# Substitutions in a nanobody against a terminase small subunit

The target is the terminase small subunit of an unclassified Dolichocephalovirinae phage, possibly a single domain of it.

Target sequence: MAKTAAARAKAAPANIVRGPARAESDSRSTEVAVPAAPAILTPEDFRTIGEALNGTHWQADIAKLLLCSKSQVTRYLNKSRGLTPLVARQMREILLDRIAELATLLEMEGMPNAESDETQDAIRTILTVCDDLQQQKA

Starting nanobody (VHH): EVQLVESGGGLVQPGGSLRLSCAASGYSFSAFNMGWYRQAPGKGREFVAAISIDGGTDYADSVKGRFTISRDNSKNTVYLQMNSLRAEDTAVYYCAALRVGRGIKQYWGQGTQVTVSS

A model of the two together, with the target as the first chain:
Amino acid sequence: MAKTAAARAKAAPANIVRGPARAESDSRSTEVAVPAAPAILTPEDFRTIGEALNGTHWQADIAKLLLCSKSQVTRYLNKSRGLTPLVARQMREILLDRIAELATLLEMEGMPNAESDETQDAIRTILTVCDDLQQQKA
Amino acid sequence: EVQLVESGGGLVQPGGSLRLSCAASGYSFSAFNMGWYRQAPGKGREFVAAISIDGGTDYADSVKGRFTISRDNSKNTVYLQMNSLRAEDTAVYYCAALRVGRGIKQYWGQGTQVTVSS
């Protein structure tokens, strides 16, 4: 097999920088935070989340949680309607609510270690984190 | 507490029109997706229309072209204009609100009766 030259030019020869690069502190730092662009889910991500939340027949349930028709969920999946940053925020909120809901099941009567300090502390921590994340601006 | 009050229901002949209103109180209306559902006797509650906080709209196939959802954030009100009404549109119509941000929470009105009868 003819070898393809794997030209990995890591060691560049030293270049003589000609020119006065005056290192001047600008009035603006290079660490200025740039606001993140609004997040948008791909149709594959949307399906992955929906199936994780509600199993095989998730579309009707997710439509109710989004306050839209099941047909609209189908349109997101087949790309005939584009997913929006609003839908991404709504799906994140649904995920956080579900995590909080599931965490409380660890203290059900009959659940092993339901009354232990470790379990109760974990539940409290999860609920606090989920609440904090719900209030975070995306 | 969030409260939703529907109005505008009534008796109408086939082919007629009605406009439903849902007045919202107790929250920042502009942060809610709003929608209408309906329930005919002996049936489950079904989606009719929704309008999101970004202005996007969605309709059930059975009402598309005949019904129009709109909102007036200055009056904290969502509307459903129903034209070309049919007997099968007879139902109790419920206003729904979905909070966006600070976790999901849905709120429902008590409903308003729409009867389409010749």
């Amino acid at each position: 097999m003819a070898k393809t030259a794997a030209a990995r030019a890591k060691a560049a020869p030293a270049n003589i920088v000609r020119g006065p690069a005056r290192a001047e502190s600008d009035s603006r730092s290079t660490e200025v935070a740039v606001p993140a662009a609004p997040a948008i889910l791909t149709p594959e991500d949307f399906r992955t989340i929906g199936e994780a939340l509600n199993g095989t027949h998730w579309q009707a349930d997710i439509a109710k949680l989004l306050l839209c028709s099941k047909s609209q969920v189908t349109r997101y999946l087949n790309k005939s309607r584009g997913l929006t940053p609003l839908v991404a925020r709504q799906m994140r909120e649904i995920l956080l609510d579900r995590i909080a809901e599931l965490a409380t099941l660890l203290e059900m009567e009959g659940m092993p270690n339901a009354e232990s300090d470790e379990t109760q502390d974990a539940i409290r921590t999860i609920l606090t984190v989920c609440d904090d994340l719900q209030q975070q601006k995306a | 507490e969030v409260q939703l009050v529907e109005s505008g229901g009534g008796l109408v002949q086939p082919g007629g029109s009605l406009r439903l209103s849902c007045a919202a109180s107790g929250y920042s209306f502009s942060a809610f997706n709003m929608g209408w559902y309906r329930q005919a006797p002996g049936k489950g509650r079904e989606f009719v229309a929704a309008i999101s906080i970004d202005g996007g709209t969605d309709y059930a196939d059975s009402v598309k072209g005949r019904f129009t959802i709109s909102r007036d954030n200055s009056k904290n009100t969502v509307y459903l204009q129903m034209n070309s009404l049919r007997a099968e549109d007879t139902a109790v119509y419920y206003c729904a609100a979905l909070r966006v941000g600070r976790g999901i929470k849905q709120y429902w009105g008590q409903g308003t009766q729409v009867t389409v009868s010749s």

All complexes here are modeled, and the binding outcomes are predictions drawn from them, not measurements. Numbering runs sequentially along each chain, without an antibody scheme.

At the start, framework Tyr37 and Phe47 and CDR2 Ala50 cover the target's Leu67–Ser69 loop. Binder Asp58 hydrogen-bonds to target Ser69 and pairs with target Arg75, which also lies near the like-charged binder Lys64. Binder Ile53, Asp54 and Val100 gather around target Leu86. In CDR3, Leu98 rests on target Leu66 and Leu67, and Ile104 lies along the target helix bearing Glu93, Ile94 and Asp97.

## Step 1. L98I/I104Y

Predicted binding is stronger with L98I/I104Y, and this variant becomes the incumbent, the design to beat. Ile98 keeps leucine's partners, target Leu66 and Leu67. Tyr104 still lies against target Glu93, Ile94 and Asp97. It gives up a backbone hydrogen bond to Asp97 but reaches target Leu65, packing against it and hydrogen-bonding to its backbone. That reach may explain the gain, though neither substitution is tested alone.

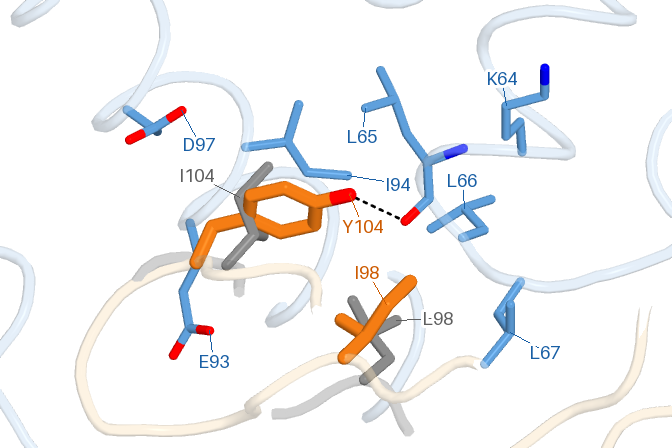
I104Y and L98I near target Leu65, Leu67 and Ile94, with old side chains gray, new ones orange and target residues blue. In every panel, a dashed line is a polar contact in that particular model; the text counts only contacts that most of the models share.

## Step 2. D58G/G101N/G103T

D58G/G101N/G103T is computed to be highly unfavorable, and the model finds no reliable placement for the binder. Glycine cannot reproduce Asp58's side-chain bonds to target Ser69 and Arg75. CDR3 also loses two flexible glycines, including Gly101, whose backbone bonds to target Glu93. Any of these changes could contribute.

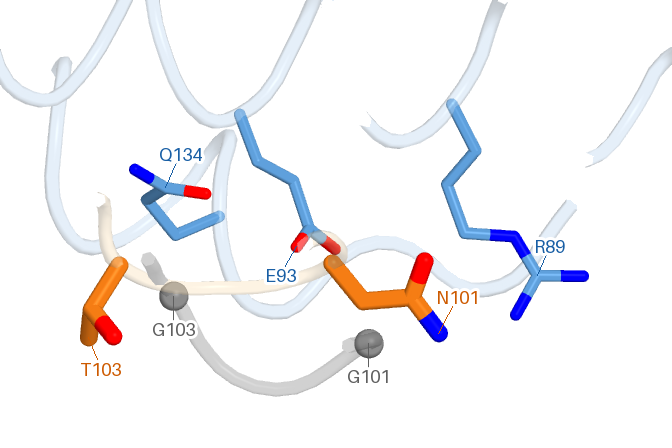
G101N and G103T laid onto the incumbent's pose, beside target Arg89, Glu93 and Gln134.

## Step 3. I98L/Y104K

I98L/Y104K weakens predicted binding. Position 98 keeps its partners, but Lys104 holds no lasting contact where tyrosine spans target Leu65 and Ile94. New contacts elsewhere, including a salt bridge from binder Lys105 to target Asp97, apparently fail to make up for the ring.

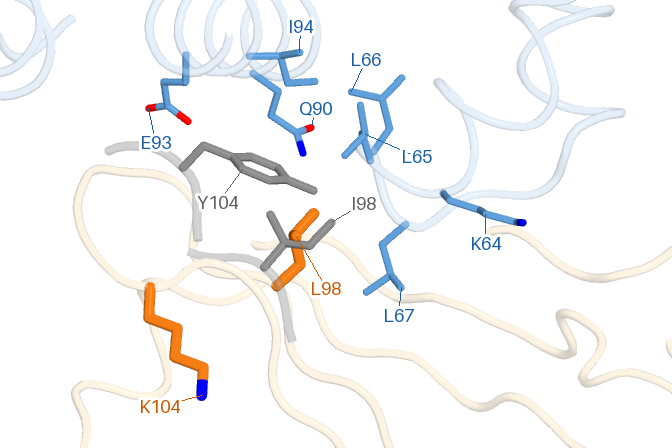
I98L and Y104K with target Leu65, Leu66, Leu67 and Ile94.

## Step 4. V100I

V100I leaves predicted binding essentially unchanged, so valine stays. In the incumbent it only grazes target Leu86, Arg89, Gln90 and Glu93. Isoleucine settles against Arg89 and Gln90, suggesting room for an extra carbon but little reward for it.

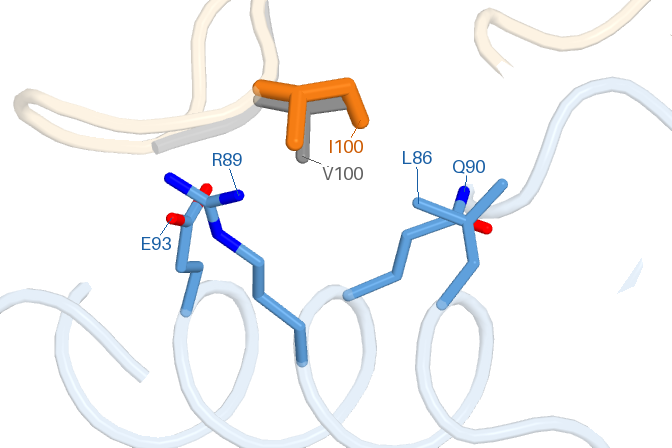
V100I among target Leu86, Arg89, Gln90 and Glu93.

## Step 5. N33F/Y104M

With N33F/Y104M, predicted binding is much weaker, and no dependable pose emerges. Methionine lacks the ring and hydroxyl that Tyr104 presents to target Leu65. Phenylalanine may also crowd the spot where CDR1 Asn33 skims target Leu66, Leu67 and Gln90. The two effects cannot be separated.

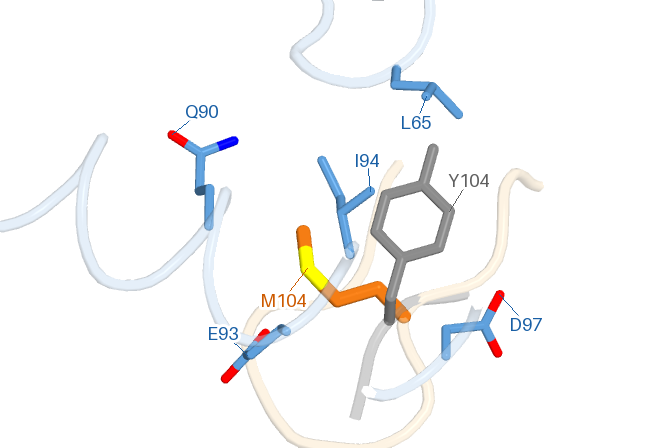
Y104M laid onto the incumbent's pose, near target Leu65, Glu93, Ile94 and Asp97.

## Step 6. S52D

S52D is computed to be favorable and is carried forward. In CDR2, Ser52 hardly reaches target Leu86, whereas Asp52 rests against it, and binder Val100 gains contact with target Arg89. A carboxylate is an unusual partner for leucine, so the benefit may come from a closer fit or from longer-range attraction to that arginine.

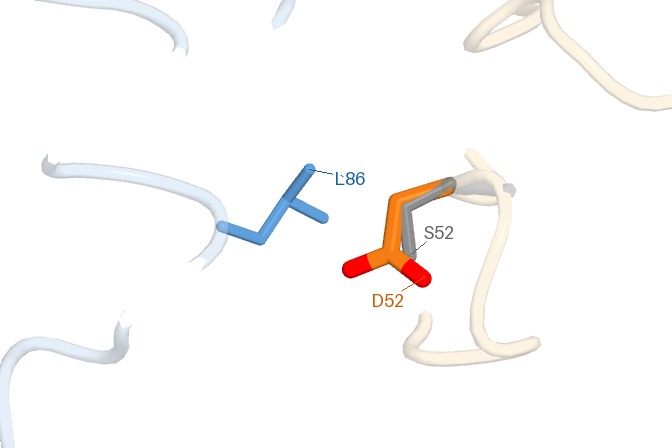
S52D beside target Leu86.

## Step 7. G103K

Predicted binding weakens with G103K. Gly103 only brushes target Glu93 and Gln134, while lysine leans on Gln134 and forms a salt bridge with target Asp131. However, binder Val100 loses target Arg89, so a side chain here may pull CDR3 out of position.

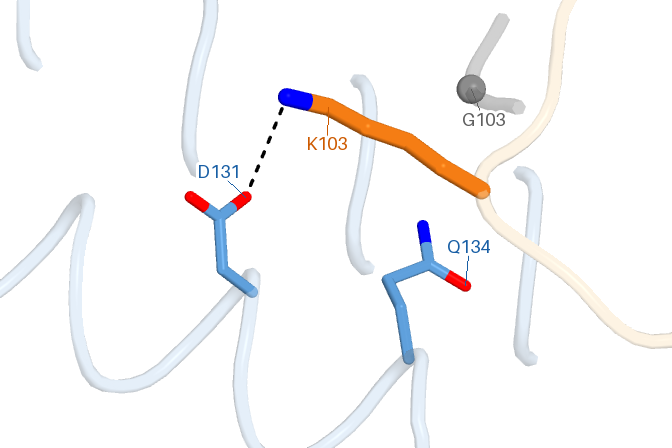
G103K with target Asp131 and Gln134.

## Step 8. D52L/I98L/Y104I

D52L/I98L/Y104I makes predicted binding far weaker. Leu52 still meets target Leu86, and Leu98 keeps the same partners. Ile104 stays on the target helix around Glu93 but no longer reaches target Leu65, and binder Ala50 leaves target Leu67. This fits a role for Tyr104, although the lost charge at position 52 could matter too.

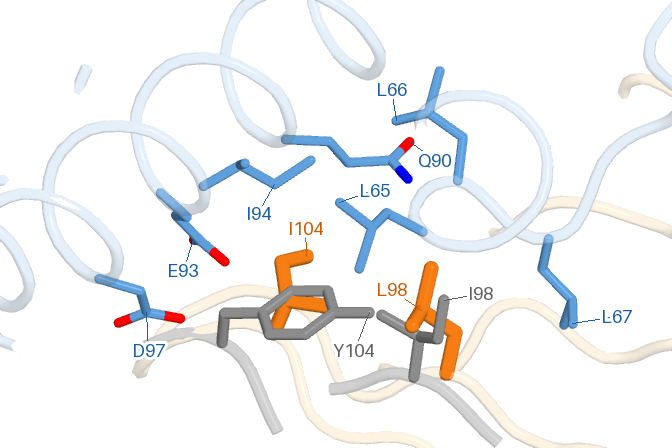
Y104I and I98L near target Leu65, Leu67, Gln90 and Ile94.

## Step 9. G101P

G101P is strongly unfavorable in the computation and leaves the pose uncertain. Gly101 makes a backbone hydrogen bond to target Glu93. Proline has no amide hydrogen and restricts backbone angles, either of which could disrupt this part of CDR3.

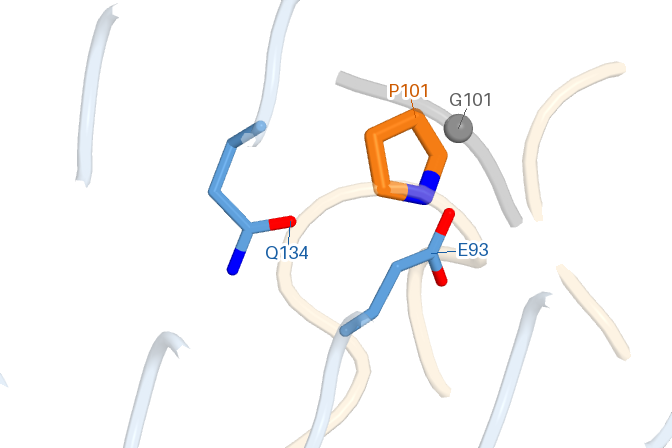
G101P near target Glu93 and Gln134.

## Step 10. G103Y

Predicted binding falls sharply with G103Y. Unlike glycine, tyrosine hydrogen-bonds to target Asp131 and lies firmly against target Gln134, yet binder Val100 again loses target Arg89. Two large side chains now add contacts here and fare worse, suggesting that the loop needs glycine's small size or flexibility.

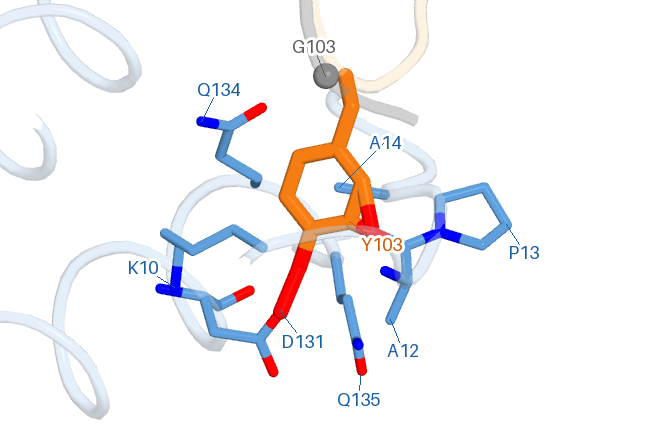
G103Y with target Pro13, Asp131, Gln134 and Gln135.

## Step 11. M34H

M34H is computed to be unfavorable. Both residues sit at the edge of contact with target Leu67. Binder Ala96 gains that leucine, while Val100 loses target Arg89. These contacts explain little, but position 34 usually faces the nanobody core, where a polar histidine may fit poorly.

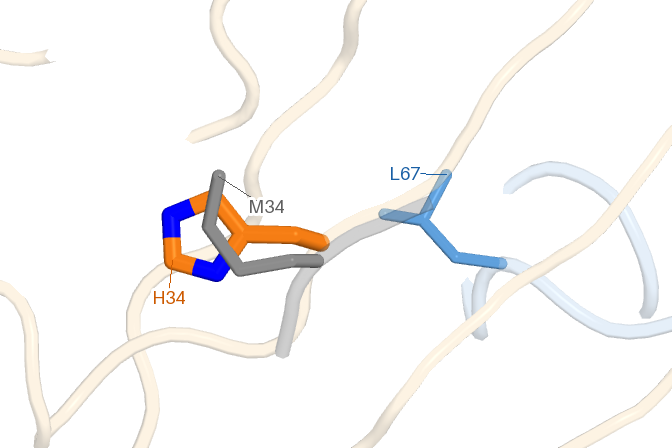
M34H near target Leu67.

## Step 12. I53Y

I53Y gives much weaker predicted binding. Tyrosine contacts target Leu86 as isoleucine does, but binder Ala50 parts from target Leu67 and binder Val100 from target Arg89. The larger ring plausibly props the neighboring surfaces apart.

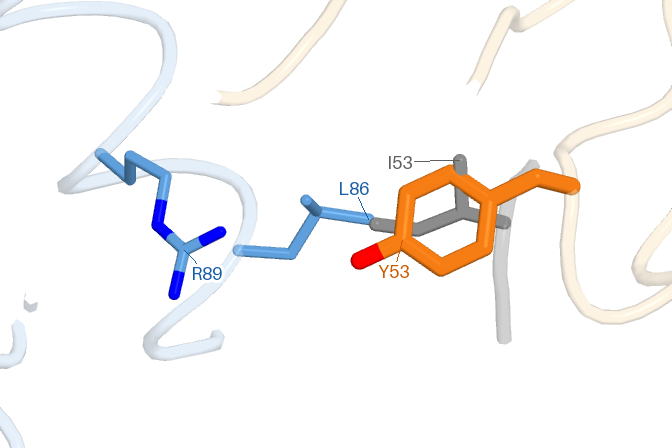
I53Y beside target Leu86 and Arg89.

## Step 13. V100E

For V100E, predicted binding is far weaker, with no trustworthy pose. Val100 lies against target Arg89 and Gln90. Glutamate might seem suited to the arginine, but target Glu93 is also close. Since isoleucine is tolerated, repulsion or the cost of burying a charge is a likely cause.

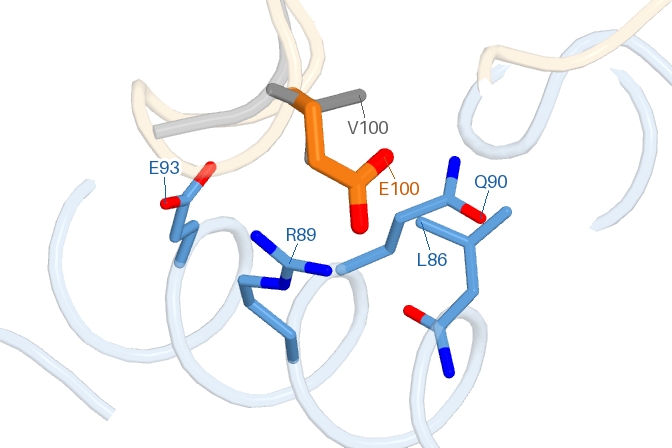
V100E laid onto the incumbent's pose, among target Leu86, Arg89, Gln90 and Glu93.

## Step 14. A31S/G101Q/Q106E

A31S/G101Q/Q106E strengthens predicted binding, and all three substitutions join the incumbent. Position 31 has no stable contact before or after. Gln101 only skirts target Arg89 and Glu93, and the backbone bond to Glu93 passes from binder position 101 to Gly103. Position 106 trades a faint contact with target Lys64 for one with target Leu65.

Binder Ile98 moves from target Leu66 to Leu65, Tyr104 loses its hydrogen bond to that residue, and Val100 leaves target Arg89. Neither of those last two contacts therefore appears essential. CDR3 seems to resettle, and no single substitution can take the credit.

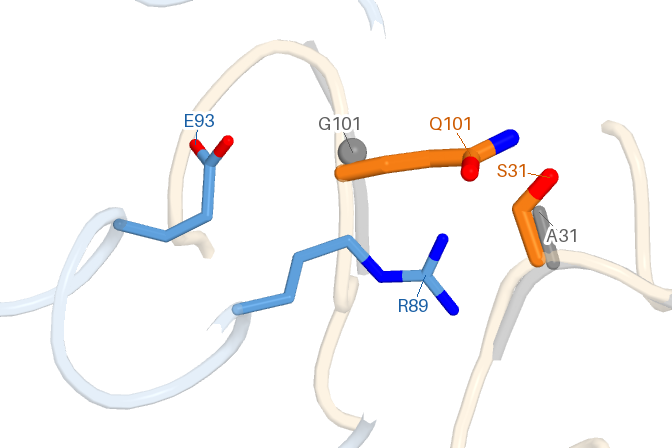
G101Q and A31S near target Arg89 and Glu93, with the old binder laid onto the new pose.

## Step 15. D58L

D58L is computed to be very unfavorable. Asp58 hydrogen-bonds to the backbone and side chain of target Ser69, touches target Gln72 and forms a salt bridge with target Arg75. Leucine can make none of those polar bonds. The binder adopts a different pose, with Leu58 against target Ala63, Lys64 and Lys70.

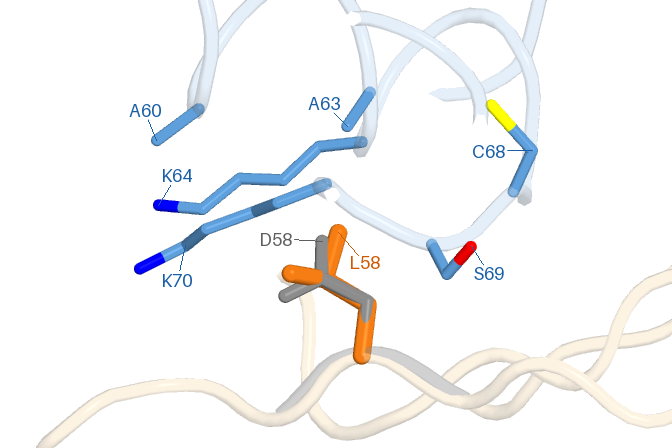
D58L near target Ala63, Lys64, Ser69 and Lys70, with the old binder laid onto the new pose.

## Step 16. D58S

Predicted binding is also much weaker with D58S, and the binder cannot be placed with confidence. Serine is polar but shorter and uncharged, so it probably cannot link target Ser69 and Arg75. Together with step 15, this points to the Asp58 carboxylate as an anchor for the pose.

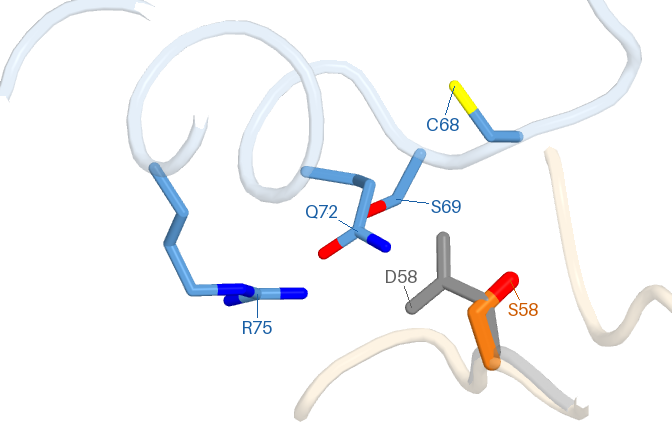
D58S laid onto the incumbent's pose, beside target Ser69, Gln72 and Arg75.

## Step 17. S31A/D52S/Q101G

S31A/D52S/Q101G, which restores three starting residues, weakens predicted binding. The pose shifts: Ser52 has only marginal contact with target Leu86, the Gly101 backbone bonds to target Asp97, and Gly103 loses its bond to target Glu93. Binder Ile98 also leaves target Leu65, while Asn33 and Asp54 gain contacts. The result agrees with steps 6 and 14 without isolating any position.

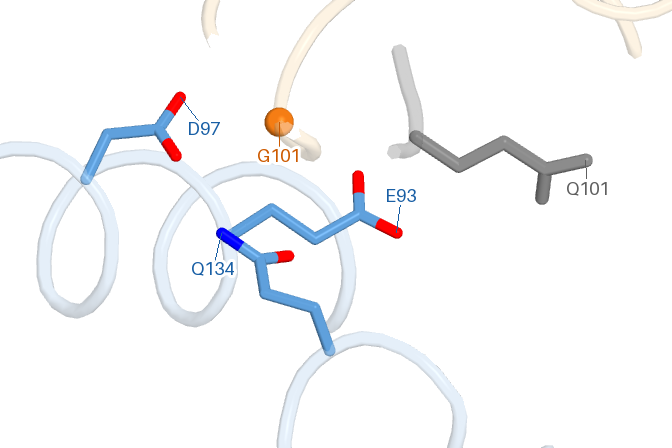
Q101G near target Glu93, Asp97 and Gln134, with the old binder laid onto the new pose.

## The final design

The best design is the incumbent from step 14, carrying A31S/S52D/L98I/G101Q/I104Y/Q106E. Its predicted binding is far stronger than the starting design's, and its interface is modeled with confidence.

Final sequence: EVQLVESGGGLVQPGGSLRLSCAASGYSFSSFNMGWYRQAPGKGREFVAAIDIDGGTDYADSVKGRFTISRDNSKNTVYLQMNSLRAEDTAVYYCAAIRVQRGYKEYWGQGTQVTVSS

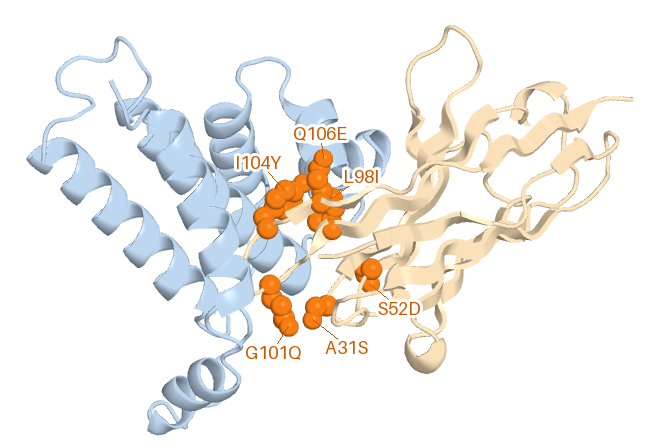
The whole final complex, with the target pale blue, the binder pale orange and side chains that differ from the start as orange spheres.

## What this target wants

The predictions favor aspartate at binder position 58, bridging target Ser69 and Arg75, next to nonpolar cover for the target's Leu67 loop from Tyr37, Phe47, Ala50 and Ile98. They also favor Tyr104 across target Leu65 and the Glu93–Asp97 stretch, although that position only ever changes alongside others. Around target Leu86, the preferred binder residues are Asp52, Ile53 and either valine or isoleucine at 100. Gly103 supplies a backbone bond to target Glu93, and glutamine suits position 101, at least with Ser31 and Glu106.

The models argue against removing the Asp58 carboxylate, or introducing a bulky ring at 53, histidine at 34, glutamate at 100, proline at 101 or large side chains at 103. An added salt bridge or hydrogen bond does not by itself strengthen predicted binding here, and the fit of the surrounding loops appears to matter more.